Edits to a minibinder against a Companilactobacillus surface layer protein

The target was the surface layer protein A domain-containing protein from Companilactobacillus.

Target sequence: MKKVLAPLFMSLMLVLVTNVETVNASSKTYEGEQTICISASSKSDSNKYRVYKLKKKKMFKTSKFVKLHNESEINFWKASQVTIKGQQWWKIGKNRYLKDTRVEVVNTDRMKELGQELPTYEN

Starting binder sequence: SARVAARRAIFHLRALLFIDRPAPERLAEKAEAAIEALREMLRRPSFTREDVRRNPAVRAAREELEKYKRRAPDDPKLQEQIEAILRNL

Predicted complex (target, then binder):
């Protein structure tokens, strides 16, 4: 009766919610150019983050790195999100890509609300 | 080494405040206070890691970071960011 239908309904809702939560929890897609920075890693204290290049639909490590921050300031980039073979990447220049793993999108309106200087962008 | 850790903590705490991810208002308030405390310490001729850990603003921020970490077990970027901050506090 109603009690039996309620458990079935809850199970179906949990499946739907789980699917939606997985999408919401694991990925967010961004359209157009964004302001980004690179977050901390618990696995590395390095101030460098590797740049990749795209060749024949595959990403390759380059010998170049971007610097995550200067003495007193976090570094920011203009970047566009792209998907290459099911993985998210951030294009920061001509054939220059950053791996999504540590990239964070910056909320520039919140920077204004906090009284922070707006970003100046690295290349 | 205490100076390097303090600078890193400031950078990562500031990033937490302006990334496109909602943070609890209480955490934001304590993070701002901790940043100010760390900047004051950096103006001293010397300080230790223990001086940082004992600081009331740093302790308050640490508590709020731990709470936030527990509320978001499914966010690996946030978990890594919080762990890196805590490692430097």

All structures were modeled, and the effects on binding are computed estimates that no experiment has tested.

The first mutant carried K77T, in binder helix 5. Lys77 formed a salt bridge with target Asp100, hydrogen-bonded to the backbones of Asp100 and Val103, and lay against Glu104. The predicted effect was negative. Thr77 touched target Arg102 and Glu104 but made none of the polar bonds, probably because it is short and uncharged.

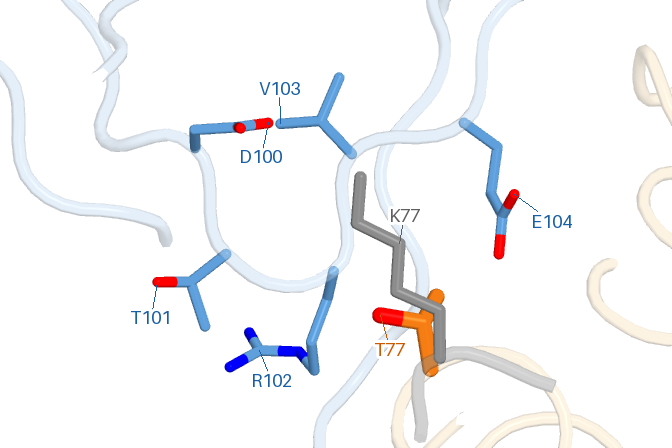
K77T near target Asp100, Val103 and Glu104, with the old side chain gray, the new one orange and target residues blue. Here and below, any dashes link polar atoms that lie close in one sampled model; the discussion ignores those that don't recur across predictions.

K77Y put an aromatic ring in place of the same lysine beside target Asp100 and Val103. This mutant was far inferior by the score. Tyr77 rested on target Thr101 and Arg102, while binder His12 and Ala84 lost contact with target Ala40. Bulk apparently could not substitute for the charged amine.

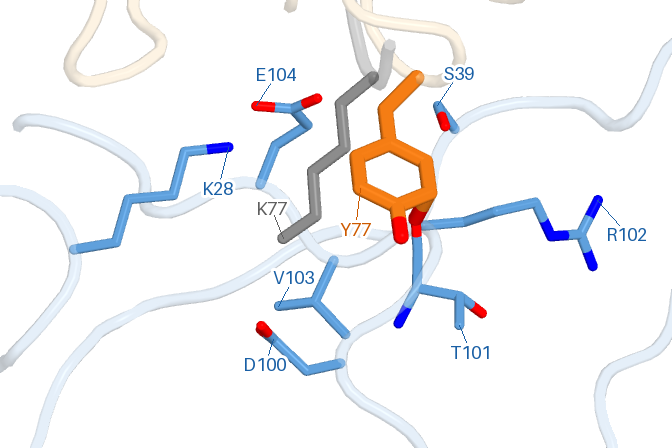
K77Y beside target Asp100, Thr101 and Arg102.

R14K/R21L changed two binder arginines: Arg14 in helix 1, hydrogen-bonded to target Gln116, and Arg21 in the following loop, salt-bridged to target Glu104. The predicted effect was strongly negative. The binder shifted, Lys14 paired with target Glu73, and Leu21 found no lasting partner. Either lost interaction could have contributed.

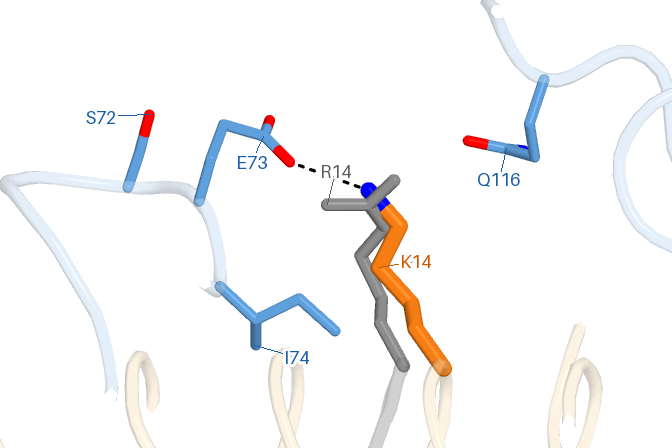
R14K with target Glu73 and Gln116.

D20L replaced a binder loop aspartate that formed a salt bridge with target Lys28, a hydrogen bond with Tyr30 and a backbone pairing with Val105. By the score, it was far inferior to the parent sequence. The binder could not be placed reliably, so new contacts were unknown. Leucine plausibly suited these polar neighbors poorly.

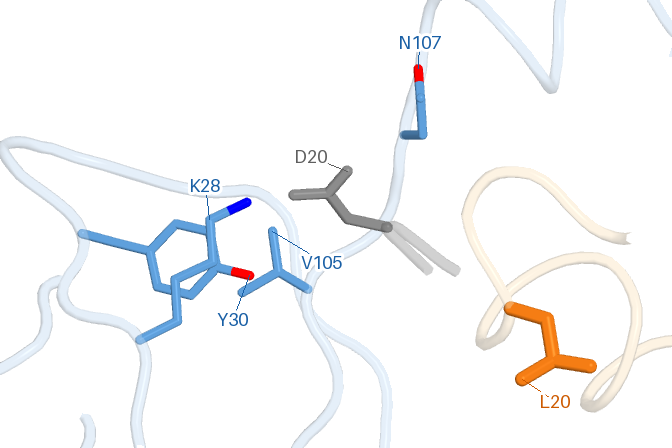
D20L laid onto the parent's pose, near target Lys28, Tyr30 and Val105.

K77V/E80F edited helix 5 at Lys77, the partner of target Asp100, and at Glu80, which hydrogen-bonded to the side chain and backbone of target Ser42. A large negative effect was predicted, and the binding arrangement was uncertain. Neither hydrophobic replacement could supply the original polar bonds, a likely cause.

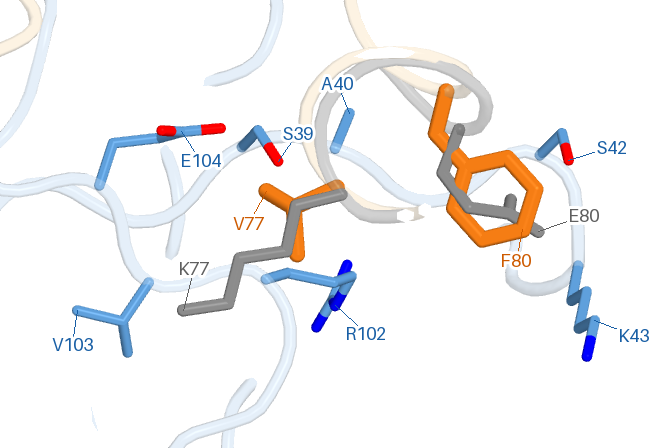
K77V/E80F with target Ser42, Val103 and Glu104.

K77V alone changed the lysine bonded to target Asp100 and Val103, leaving binder Glu80 in place. It too was far inferior by the score and gave no dependable model of the complex. The valine edit was thus sufficient for a large predicted loss, and the cost of E80F remained unknown.

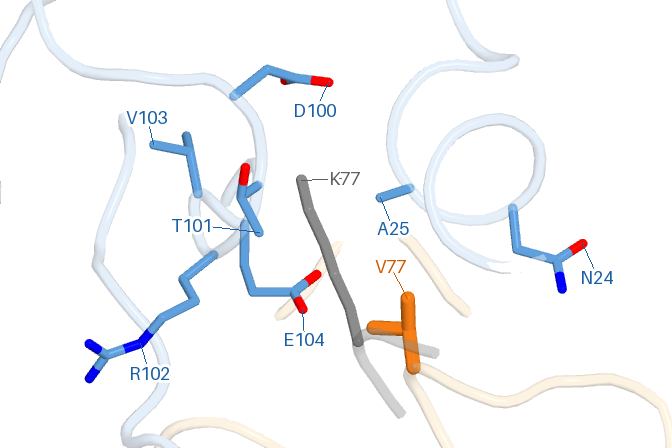
K77V near target Asp100, Val103 and Glu104.

K77L offered a longer hydrophobic side chain where lysine had reached target Asp100 and Val103. The predicted effect was strongly negative. Leu77 kept only the contact with target Glu104. Together, the replacements suggested that lysine's terminal amine mattered more than its carbon chain.

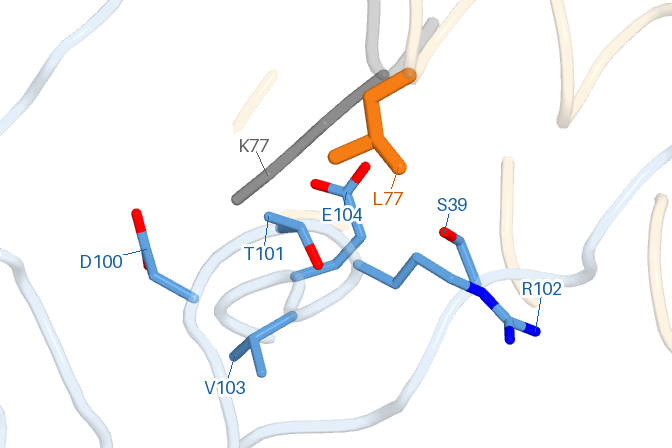
K77L beside target Asp100 and Glu104.

R14S/D20Q altered binder Arg14, which bonded to target Gln116, and binder Asp20, which engaged target Lys28, Tyr30 and Val105. The pair proved far inferior by the score. Ser14 made no consistent contact. Gln20 retained the backbone bond to target Val105 and touched Asn107, but lost Lys28 and Tyr30. The missing side-chain bonds at either position may explain the drop.

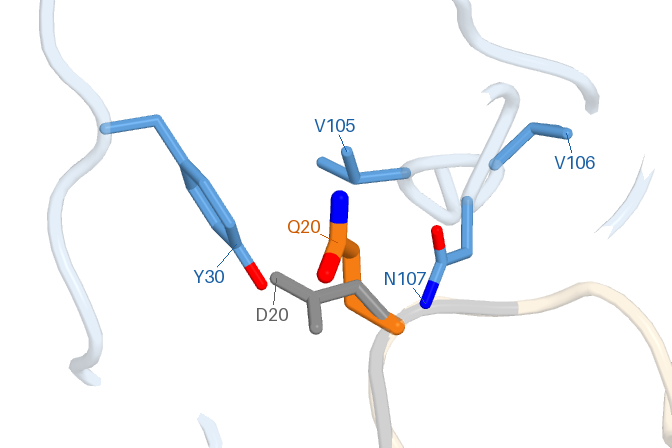
D20Q near target Tyr30, Val105 and Asn107, with the old binder laid onto the new pose.

F11Y/F18N changed two aromatic residues of helix 1. Phe11 lay against target His69, Glu71, Ser72 and Ile74. Phe18 sat among target Ile74, Phe76, Val106 and Met111, with a backbone bond to Asn107. The predicted effect was sharply negative, and no trustworthy placement emerged. A small polar asparagine in a hydrophobic patch was a plausible cause, although the edits were not separated.

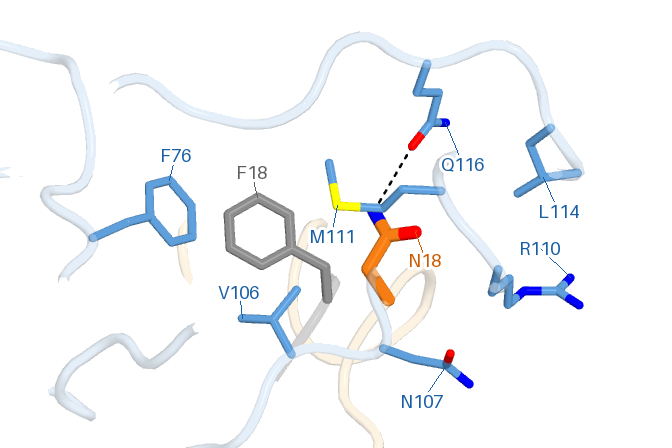
F18N among target Phe76, Val106, Asn107 and Met111.

F11R/E80D replaced binder Phe11, beside target His69 and Ile74, and shortened binder Glu80, the partner of target Ser42. The predicted effect was positive, and this mutant became the parent sequence. Arg11 hydrogen-bonded to target His69 and the Glu71 backbone while still touching Ile74. Asp80 bonded to target Ser41 as well as Ser42. Both seemed suited to their polar surroundings, but neither could be credited alone.

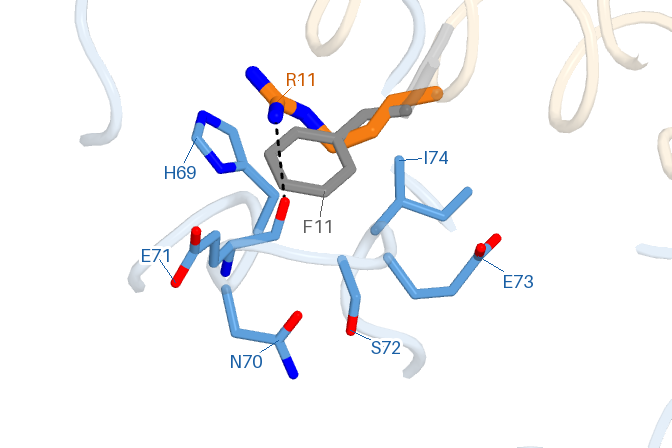
F11R with target His69, Glu71 and Ile74.

A15I enlarged a helix 1 alanine that only grazed target Ile74. The mutant was superior by the score, and the edit was carried forward. Ile15 nestled against target Cys37, Ser39 and Ile74, and binder Arg14 also came to rest on Ile74. The branched side chain probably filled space that alanine had left open.

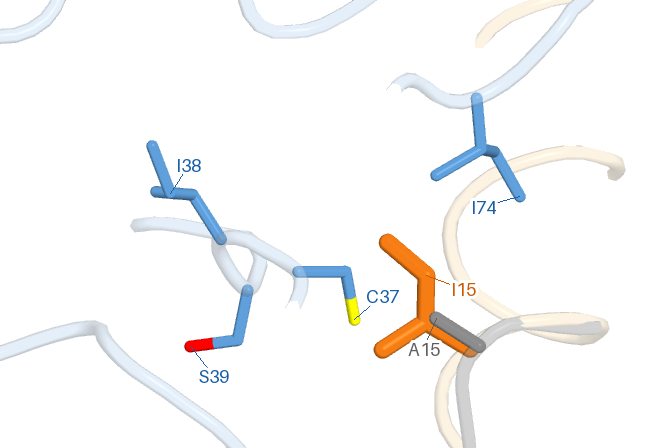
A15I with target Cys37, Ser39 and Ile74.

D20A/D80N removed two negative charges from the binder. In this parent, Asp20 touched target Val105 and paired with its backbone, while Asp80 bonded to target Ser41 and Ser42. The predicted effect was strongly negative. Ala20 lost the backbone bond and only brushed the target, whereas Asn80 still bonded to Ser42. That pointed toward the loop edit without isolating it.

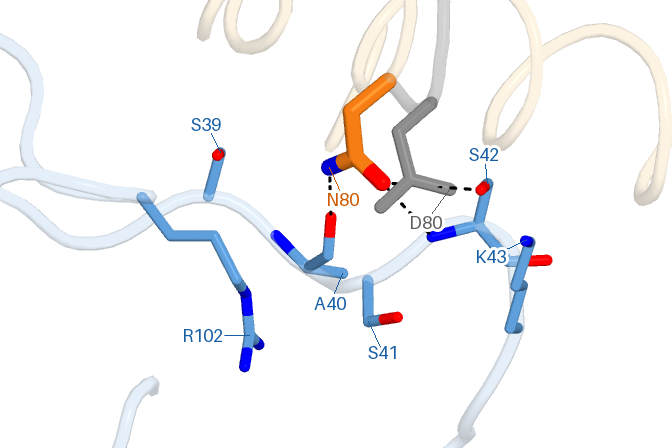
D80N near target Ala40, Ser41 and Ser42.

K77G/D80E removed the side chain that reached target Asp100 and Val103 and lengthened the acid facing target Ser41 and Ser42. The result was far inferior by the score. Glu80 still bonded to both serines, but Gly77 had no stable contact. Given the earlier single edits, losing the lysine was the likelier cause.

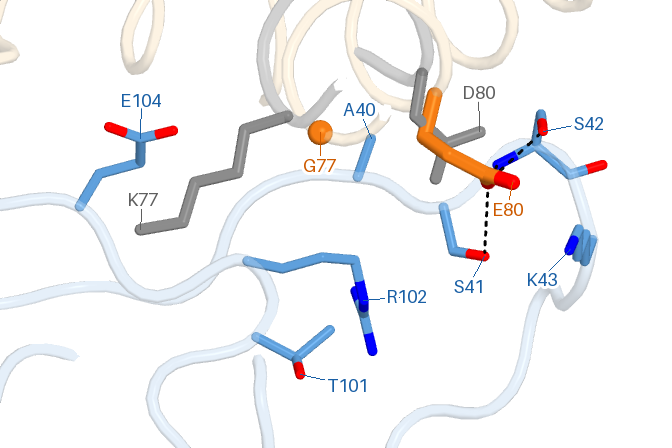
K77G/D80E with target Ser41, Ser42 and Glu104.

Q81L replaced a helix 5 glutamine that leaned on target Ser39. Its predicted effect was positive, so it joined the parent sequence. Leu81 scarcely reached target Ser39 and Ala40. Elsewhere, binder Arg14 regained a salt bridge with target Glu73, and binder Asp80 lost its hydrogen bond to target Ser41. These contacts did not clearly explain the gain.

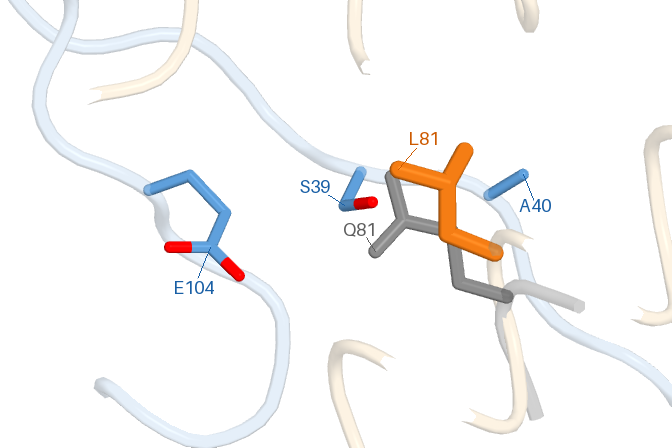
Q81L near target Ser39, Ala40 and Glu104.

L17Y/I19M changed Leu17 in helix 1, whose backbone bonded to target Arg110, and Ile19 in the binder loop, which lay against target Glu104. This mutant was inferior by the score. Tyr17 kept the bond and added contact with target Leu114, but Met19 only skimmed the surface, and binder Arg14 lost its bond to target Gln116. The losses may have outweighed the added packing.

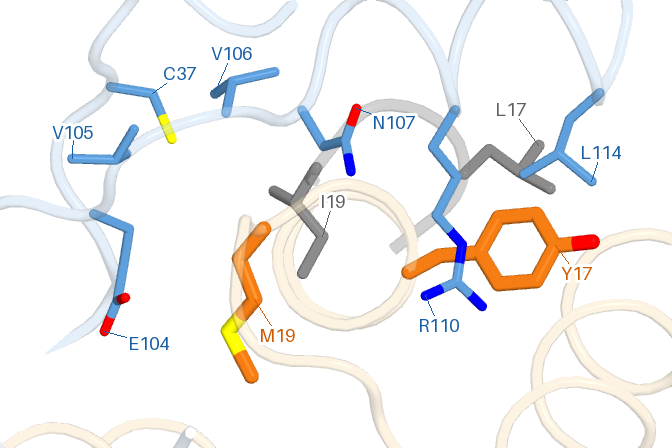
L17Y/I19M with target Glu104, Arg110 and Leu114.

I15N put a polar amide where binder Ile15 touched target Ser39 and Ile74. The predicted effect was negative, even though Asn15 hydrogen-bonded to Ser39 and stayed against Ile74. The new bond probably did not repay the cost of taking an amide out of water and giving up nonpolar packing.

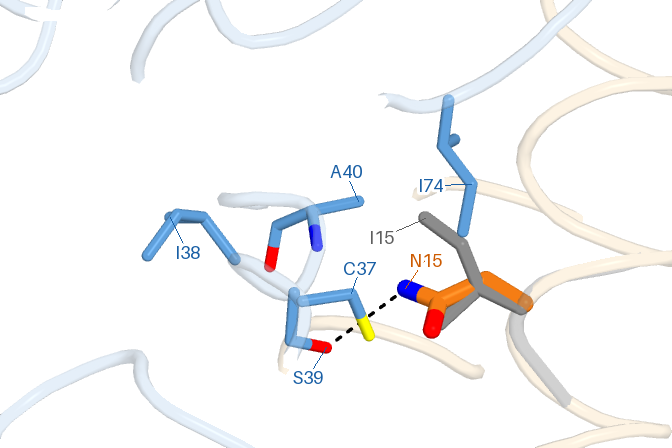
I15N near target Ser39 and Ile74, with the old binder laid onto the new pose.

I15F/F18M edited binder Ile15, beside target Ser39 and Ile74, and binder Phe18, which contacted target Ile74, Phe76, Met111, Leu114 and Gln116. By the score it was far inferior. Phe15 spread onto target Cys37, Ile38 and Glu104, but Met18 kept only Phe76 and the backbone bond to Asn107. Losing the ring at position 18 was a likely cause, though crowding at position 15 could not be excluded.

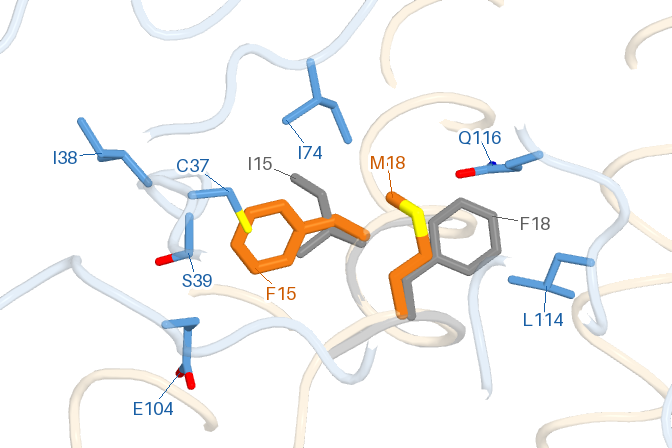
I15F/F18M near target Cys37, Ile74 and Leu114, with the old binder laid onto the new pose.

The best design carried F11R/A15I/E80D/Q81L. It was far superior to the start by the score, and its interface was modeled with confidence.

Final binder sequence: SARVAARRAIRHLRILLFIDRPAPERLAEKAEAAIEALREMLRRPSFTREDVRRNPAVRAAREELEKYKRRAPDDPKLQDLIEAILRNL

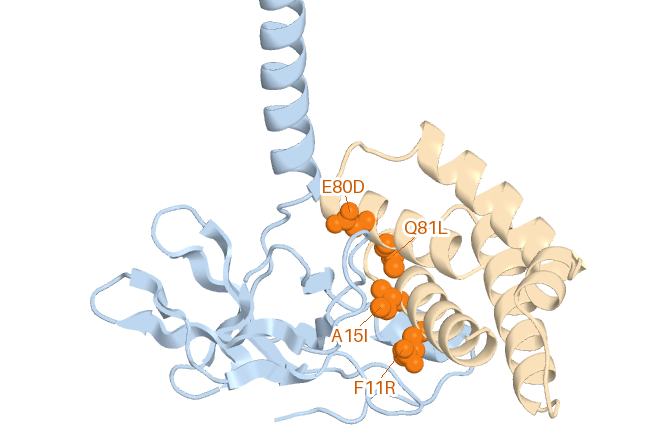
The whole final complex, with the target pale blue, the binder pale orange and side chains that differ from the start as orange spheres.

The predictions favored an interface shared among helix 1, its following loop and helix 5. On helix 1, they favored aromatic Phe18 against target Phe76, Met111 and Leu114, and branched, nonpolar Ile15 against target Ser39 and Ile74. Beside these, the best design placed Arg11 at target His69 and Arg14 at target Glu73 and Gln116. Its loop kept acidic Asp20 for target Lys28, Tyr30 and Val105, with Ile19 and Arg21 at target Glu104. On helix 5, the predictions favored Lys77 for target Asp100 and the nearby backbone, a short acid at position 80 for target Ser41 and Ser42, and leucine at position 81.

Support was most direct at binder positions 15, 20, 77 and 81, which were edited singly. The predictions argued against uncharged replacements for Lys77 or Asp20, a polar amide at position 15 and, on the evidence of paired edits, giving up the ring of Phe18.